The target was the C-type lectin domain family 4 member K-like protein from Metatheria.

Target sequence: MNLEIKTLKDSLEKVNTTYNVLRQQHEILMKRDSLTWKIYSGNLYYFSYDIKSWEEAEKFCVSQNSHLASVTSVGEQEFLYKTLKGERHWIGLNDRHTEDTWTWEDGTIYDAVQSKGFWIPGQPTNYQGKEDCVEIKIESLASWNDENCELKYKFICKSPLGP

Starting minibinder sequence: SHAPYIRFFRQVLLVARSAKREGDPDNLQEVRKTLKRGAEKLEREANAAGSDDTVLRETIEKALEIAETSDDPQEVIDILKELIEVLQ

Folding the sequences together gives this model.
Amino acid sequence: MNLEIKTLKDSLEKVNTTYNVLRQQHEILMKRDSLTWKIYSGNLYYFSYDIKSWEEAEKFCVSQNSHLASVTSVGEQEFLYKTLKGERHWIGLNDRHTEDTWTWEDGTIYDAVQSKGFWIPGQPTNYQGKEDCVEIKIESLASWNDENCELKYKFICKSPLGP
Amino acid sequence: SHAPYIRFFRQVLLVARSAKREGDPDNLQEVRKTLKRGAEKLEREANAAGSDDTVLRETIEKALEIAETSDDPQEVIDILKELIEVLQ
């Protein structure tokens, strides 16, 4: 009798542990399925659930026929930072190839005058060339921060809509 | 080849699915606007080329109809899947 009760208790605990693991995995998958594809002004945007380094994020975007997002207008910047709700996300701006020469990975020309207001005041700081990648860091129009490209954040892919 | 049209409808389908899951009527409205603009562009291109691709023209017409008439994201999803399948 006591051995049978212990065996049942052990089996119940194993089932409950398995159930909790499966439930958590299901909740993660449901969040991934709710991850947002959005359209803004003729472009398709993917807002990631996962975190990746900047280079890993760009590789993922390229595998999806896209790039880490460029930002070329106040309206686009507002759309992005409001969608992100303060979560840090990689964008395609970087100076990895030439220090202090900011470029968009999708080939868009960087316009420093137009973009000045998107940087957090005092950014970029570019300490010793170690902060070569740009994230949207806060929920604000002025929200760009240069950061170590090896850090893992969520990210935004952008591609033109066809046709 | 219908590949560019299939790619467009698949992009729009991704957003329509997201709009349904999030319950986002603004995202659905962007889907409808985008679908309408894209279908109108394709229709103008087919007319300019003198194209008699009946499958493509019926697809364009159905895309315009759903964009103008539906506020149900599941209906938009179902139609987009049908259009993709027909063009394949």

Every structure and binding outcome described here came from computation rather than experiment.

In round 1, the L14F mutation reduced predicted binding relative to the starting design. Leu14, in the binder's first helix, had rested against target Trp37. Phenylalanine kept that contact and reached target Arg32, but binder Ser18 lost a hydrogen bond to the backbone of target Leu35. The larger ring may have disturbed its neighbours, and the starting design remained the current lead.

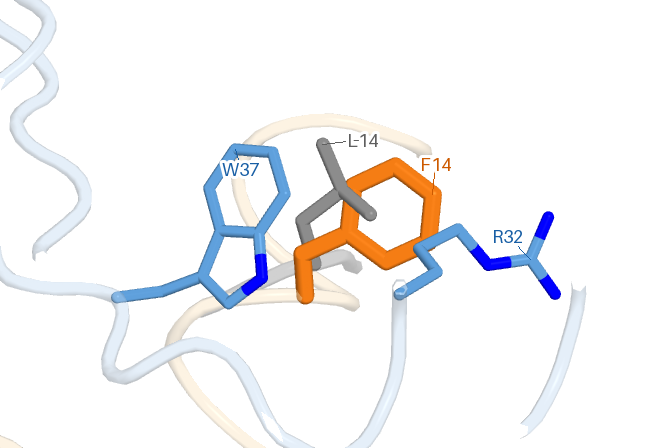
L14F beside target Arg32 and Trp37, with the old side chain gray, the new one orange and target residues blue. The close-ups each come from a single predicted structure, whose polar contacts are dashed; only those that persist from model to model count as bonds in the text.

In round 2, introducing L14F with S18V greatly decreased predicted affinity. Binder Ser18 had hydrogen-bonded to the target backbone at Leu35 and Trp37, whereas the variant could not be placed reliably on the target. Since L14F alone had cost less, valine probably added to the damage, at least alongside Phe14.

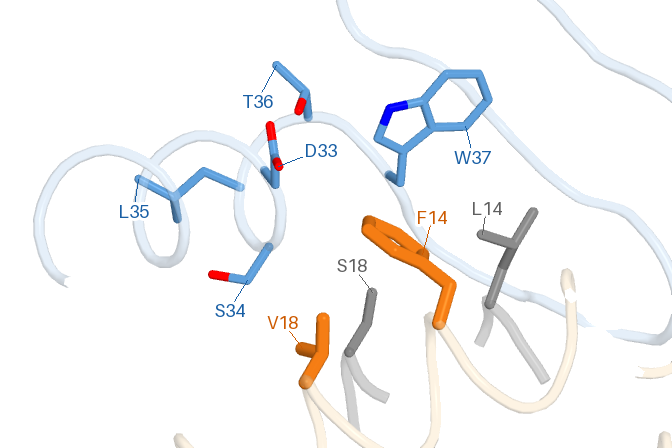
S18V and L14F near target Asp33 through Trp37.

After V15L and E30K in round 3, modelled binding deteriorated sharply. Binder Val15 had nestled against target Trp37, Lys38 and Ile39, while Glu30, in the binder's second helix, grazed Ile39. No dependable complex emerged. Leucine may have crowded the target strand, or the charge reversal may have been unfavorable near target Lys38.

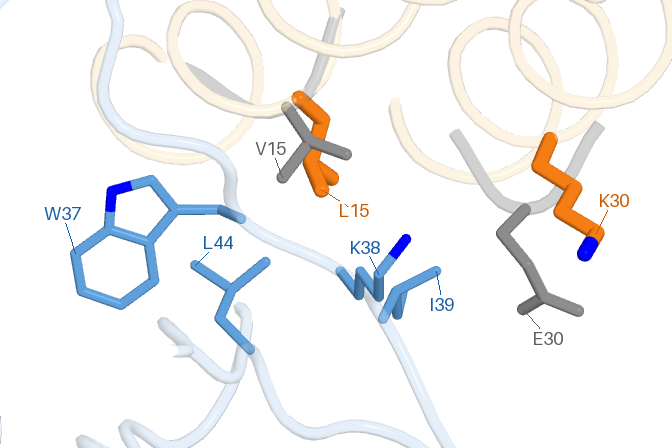
V15L and E30K with target Trp37, Lys38, Ile39 and Leu44.

The E30D mutation of round 4 was predicted to leave the binder less able to bind. Aspartate preserved the charge but lost the light contact with target Ile39, suggesting that reach mattered. Binder Ser18 and Asn27 also lost hydrogen bonds to the target backbone at Leu35 and Trp37, respectively.

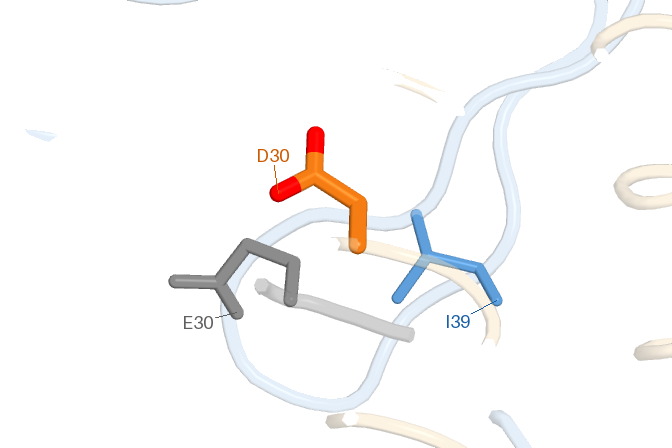
E30D beside target Ile39.

Round 5 combined Q11F and K41Y, which greatly reduced predicted binding. Binder Gln11 had lain against target Leu44 and Leu161 and hydrogen-bonded to the target backbone at Pro160 and Gly162, as binder Lys41 did at Pro163. The variant had no trustworthy placement; one or both aromatic rings may have been too bulky there.

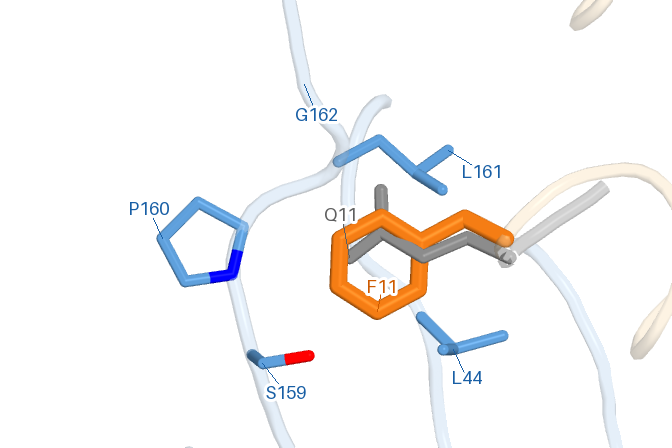
Q11F, with the variant laid onto the earlier design's pose, near target Leu44 and Ser159 through Gly162.

Introducing V31L and K41A into the second helix in round 6 decreased predicted affinity. Binder Leu31 brushed target Ile39, where valine had made no steady contact, and binder Glu30 and Thr34 gained packing. Alanine, however, could not keep the lysine's hydrogen bond to target Pro163. Either mutation could have caused the decline.

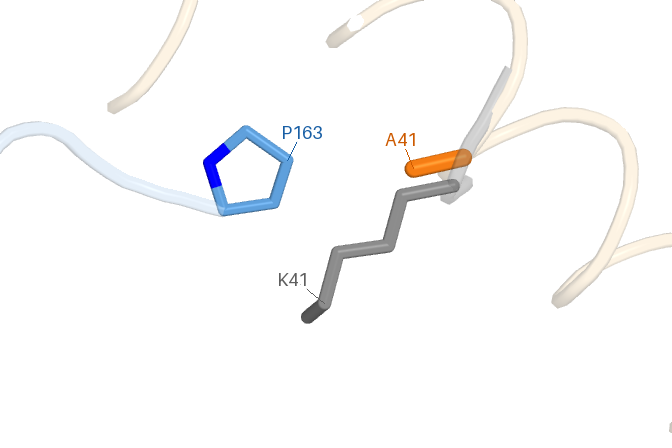
K41A beside target Pro163.

After V31A in round 7, computed binding improved. Alanine lightly touched target Ile39, and binder Glu30 now settled against that residue too, although binder Gln11 lost its hydrogen bonds to the target backbone and binder Leu42 left target Pro163. The smaller side chain may have let the second helix sit differently. This variant became the current lead.

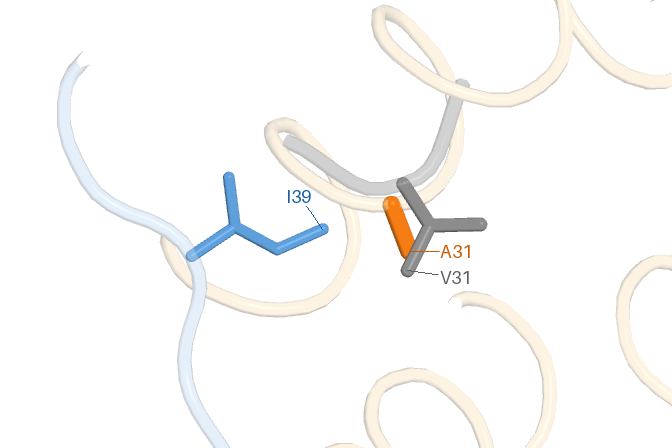
V31A beside target Ile39.

In round 8, L14E and N27Q were predicted to leave the binder better able to bind. Binder Glu14 lay against target Trp37, as leucine had. In the second helix, Gln27 stayed against target Lys38 but hydrogen-bonded to the target backbone at Ile39 instead of Trp37, plausibly through its longer reach. Binder Glu22 also gained a salt bridge with Lys38. Both mutations entered the current lead, their separate effects unresolved.

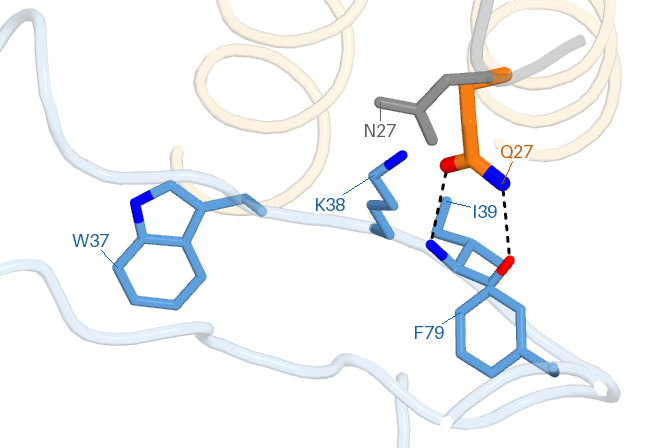
N27Q with target Trp37, Lys38, Ile39 and Phe79.

Round 9 paired S18I with the reversion A31V, which together improved predicted binding. Binder Ile18 exchanged serine's hydrogen bonds for packing against target Thr36 and Trp37, while Val31, like alanine, only grazed target Ile39. Binder Arg17 no longer sat near the like charge of target Arg32. Nonpolar packing may have repaid the lost bonds, although valine at position 18 had fared badly alongside Phe14. Both mutations were carried forward.

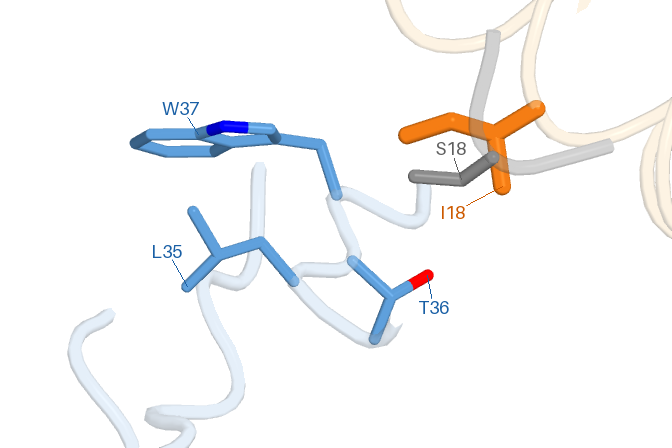
S18I with target Leu35, Thr36 and Trp37.

In round 10, introducing Q27L greatly decreased predicted affinity relative to the current lead, and no reliable bound arrangement was found. Leucine lacks the amide with which binder Gln27 had bonded to the backbone of target Ile39. That polar link was therefore probably an important anchor.

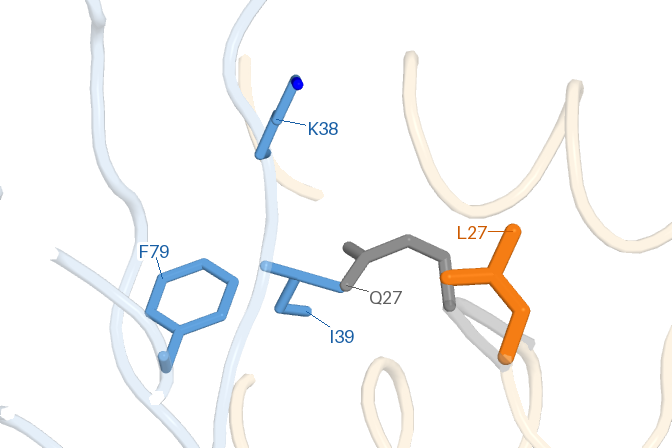
Q27L near target Lys38, Ile39 and Phe79.

Modelled binding deteriorated severely after R21L and E30K in round 11. Arg21, in the binder's first helix, had only skimmed target Asp33 and Leu35, while Glu30 leaned on target Ile39. The variant's position on the target was uncertain. The parallel with round 3 cast suspicion on E30K, though neither round isolated it.

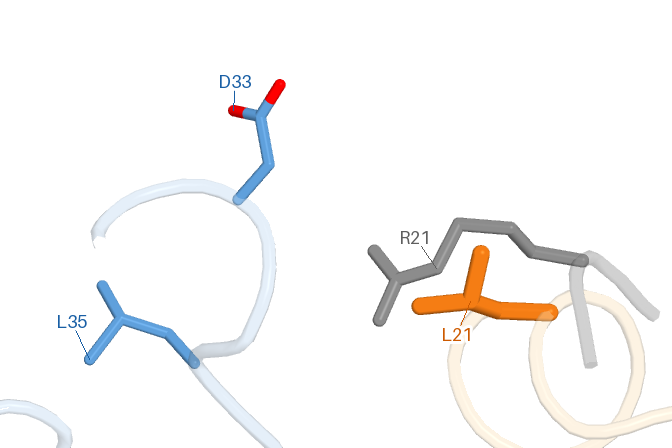
R21L, with the variant laid onto the earlier design's pose, near target Asp33 and Leu35.

The Q11V and E30L mutations of round 12 were predicted to leave the binder far less able to bind. Binder Val11 kept glutamine's contact with target Leu44 but not Leu161, and binder Leu30 lost hold of target Ile39. Both side chains were more hydrophobic yet packed less, suggesting that length and shape mattered more than hydrophobicity.

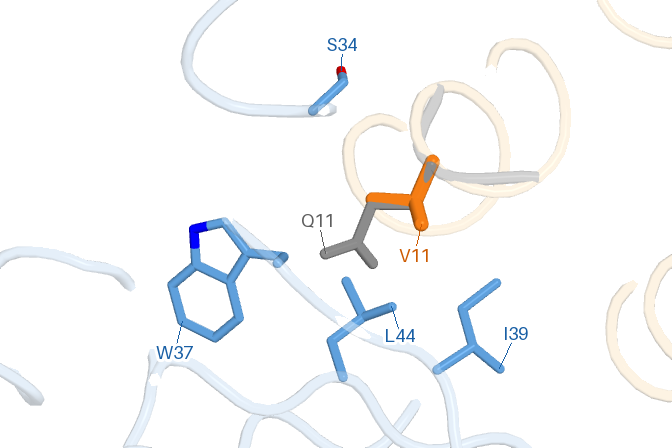
Q11V, with the old binder laid onto the new pose, near target Ser34, Trp37, Ile39 and Leu44.

In round 13, I18Q and E22Y in the first helix reduced predicted binding. Binder Gln18 gave up packing against target Thr36 and Trp37 for a hydrogen bond to the backbone of target Asp33. Binder Tyr22 touched target Ser34 but forfeited the salt bridge to target Lys38. Together, the new contacts apparently offered less than the old.

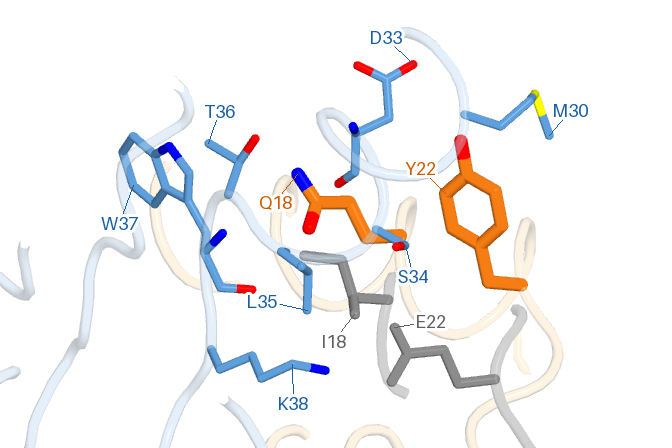
I18Q and E22Y with target Met30 and Asp33 through Lys38.

Introducing R32K in round 14 left predicted affinity essentially unchanged. Neither arginine nor lysine at this position in the binder's second helix made steady contact with the target, and the positive charge was conserved. The current lead was retained.

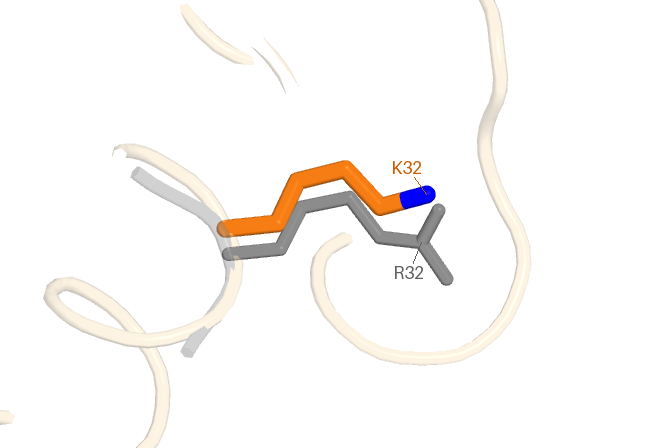
R32K, with no target residue close enough to be drawn.

After F8T and V12E in round 15, computed binding deteriorated greatly. In the binder's first helix, Phe8 had covered target Leu161, Gly162 and Pro163, and Val12 had brushed Leu161. The variant yielded no credible complex. Removing the ring, placing a charge beside a nonpolar patch, or both could have been responsible.

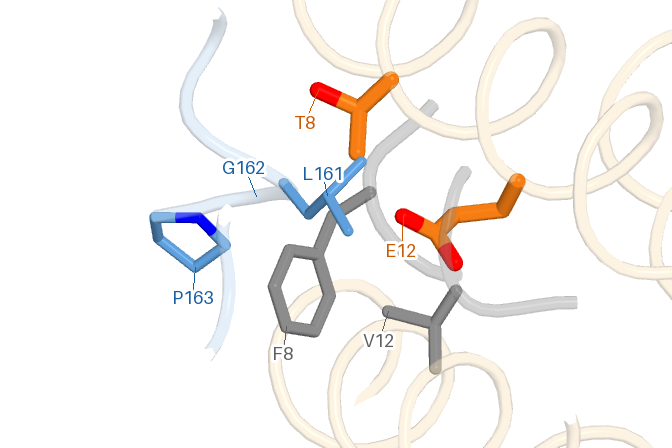
F8T and V12E near target Leu161, Gly162 and Pro163.

In round 16, E14Q and R37Y were predicted to leave the binder about as able to bind as before. Binder Gln14 kept the contact with target Trp37, suggesting that the negative charge was dispensable. In the second helix, Tyr37 lost arginine's hydrogen bond to target Leu161 and merely grazed target Pro163. A new hydrogen bond from binder Glu30 to the backbone of target Ser41 perhaps compensated. Neither mutation was kept.

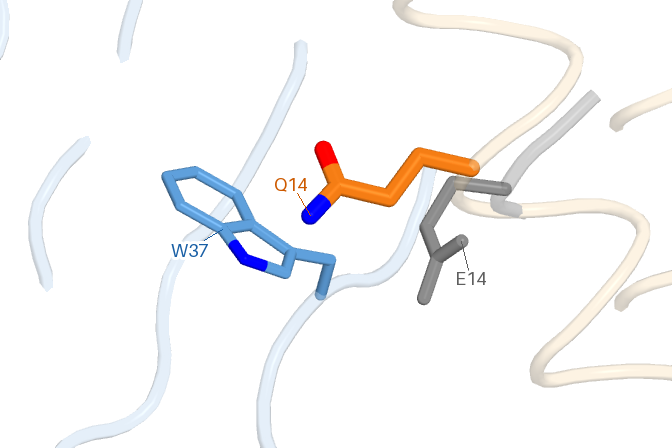
E14Q beside target Trp37.

The best design overall came from round 9. It differed from the start by L14E, S18I and N27Q, had a confidently modelled interface, and was predicted to bind far better.

Final sequence: SHAPYIRFFRQVLEVARIAKREGDPDQLQEVRKTLKRGAEKLEREANAAGSDDTVLRETIEKALEIAETSDDPQEVIDILKELIEVLQ

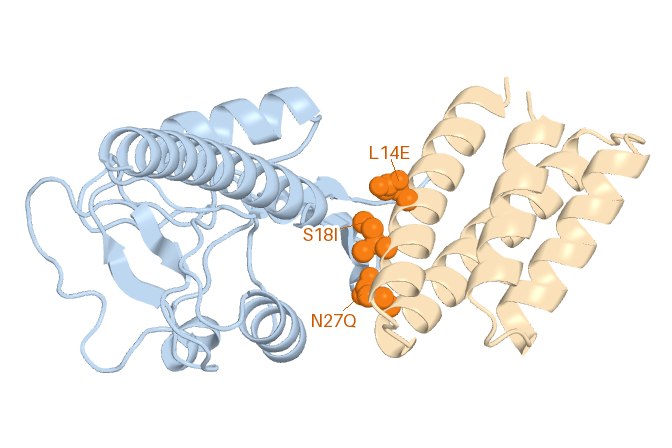
The whole final complex, with the target pale blue, the binder pale orange and side chains that differ from the start as orange spheres.

The predictions favored a binder that held both the target strand from Thr36 to Ile39 and the target loop from Leu161 to Pro163. Along the strand, the preferred binder placed nonpolar Val15 and Ile18 against target Trp37, with glutamate or glutamine at position 14. Its acidic Glu22 and Asp24 paired with target Lys38, its Gln27 offered an amide to the backbone of target Ile39, and its Glu30 and Thr34 packed against that same residue. At the loop, the binder's aromatic Phe8 and long Gln11 supplied packing, while its Arg37 and Lys41 hydrogen-bonded to the target backbone, although Arg37 appeared replaceable.

The predictions disfavored phenylalanine at binder position 14, leucine at 27 and aspartate at 30. Less certainly, because the mutations came in pairs, they also argued against valine or glutamine at 18, lysine or leucine at 30, and replacing the binder's Phe8, Gln11, Val15, Glu22 or Lys41.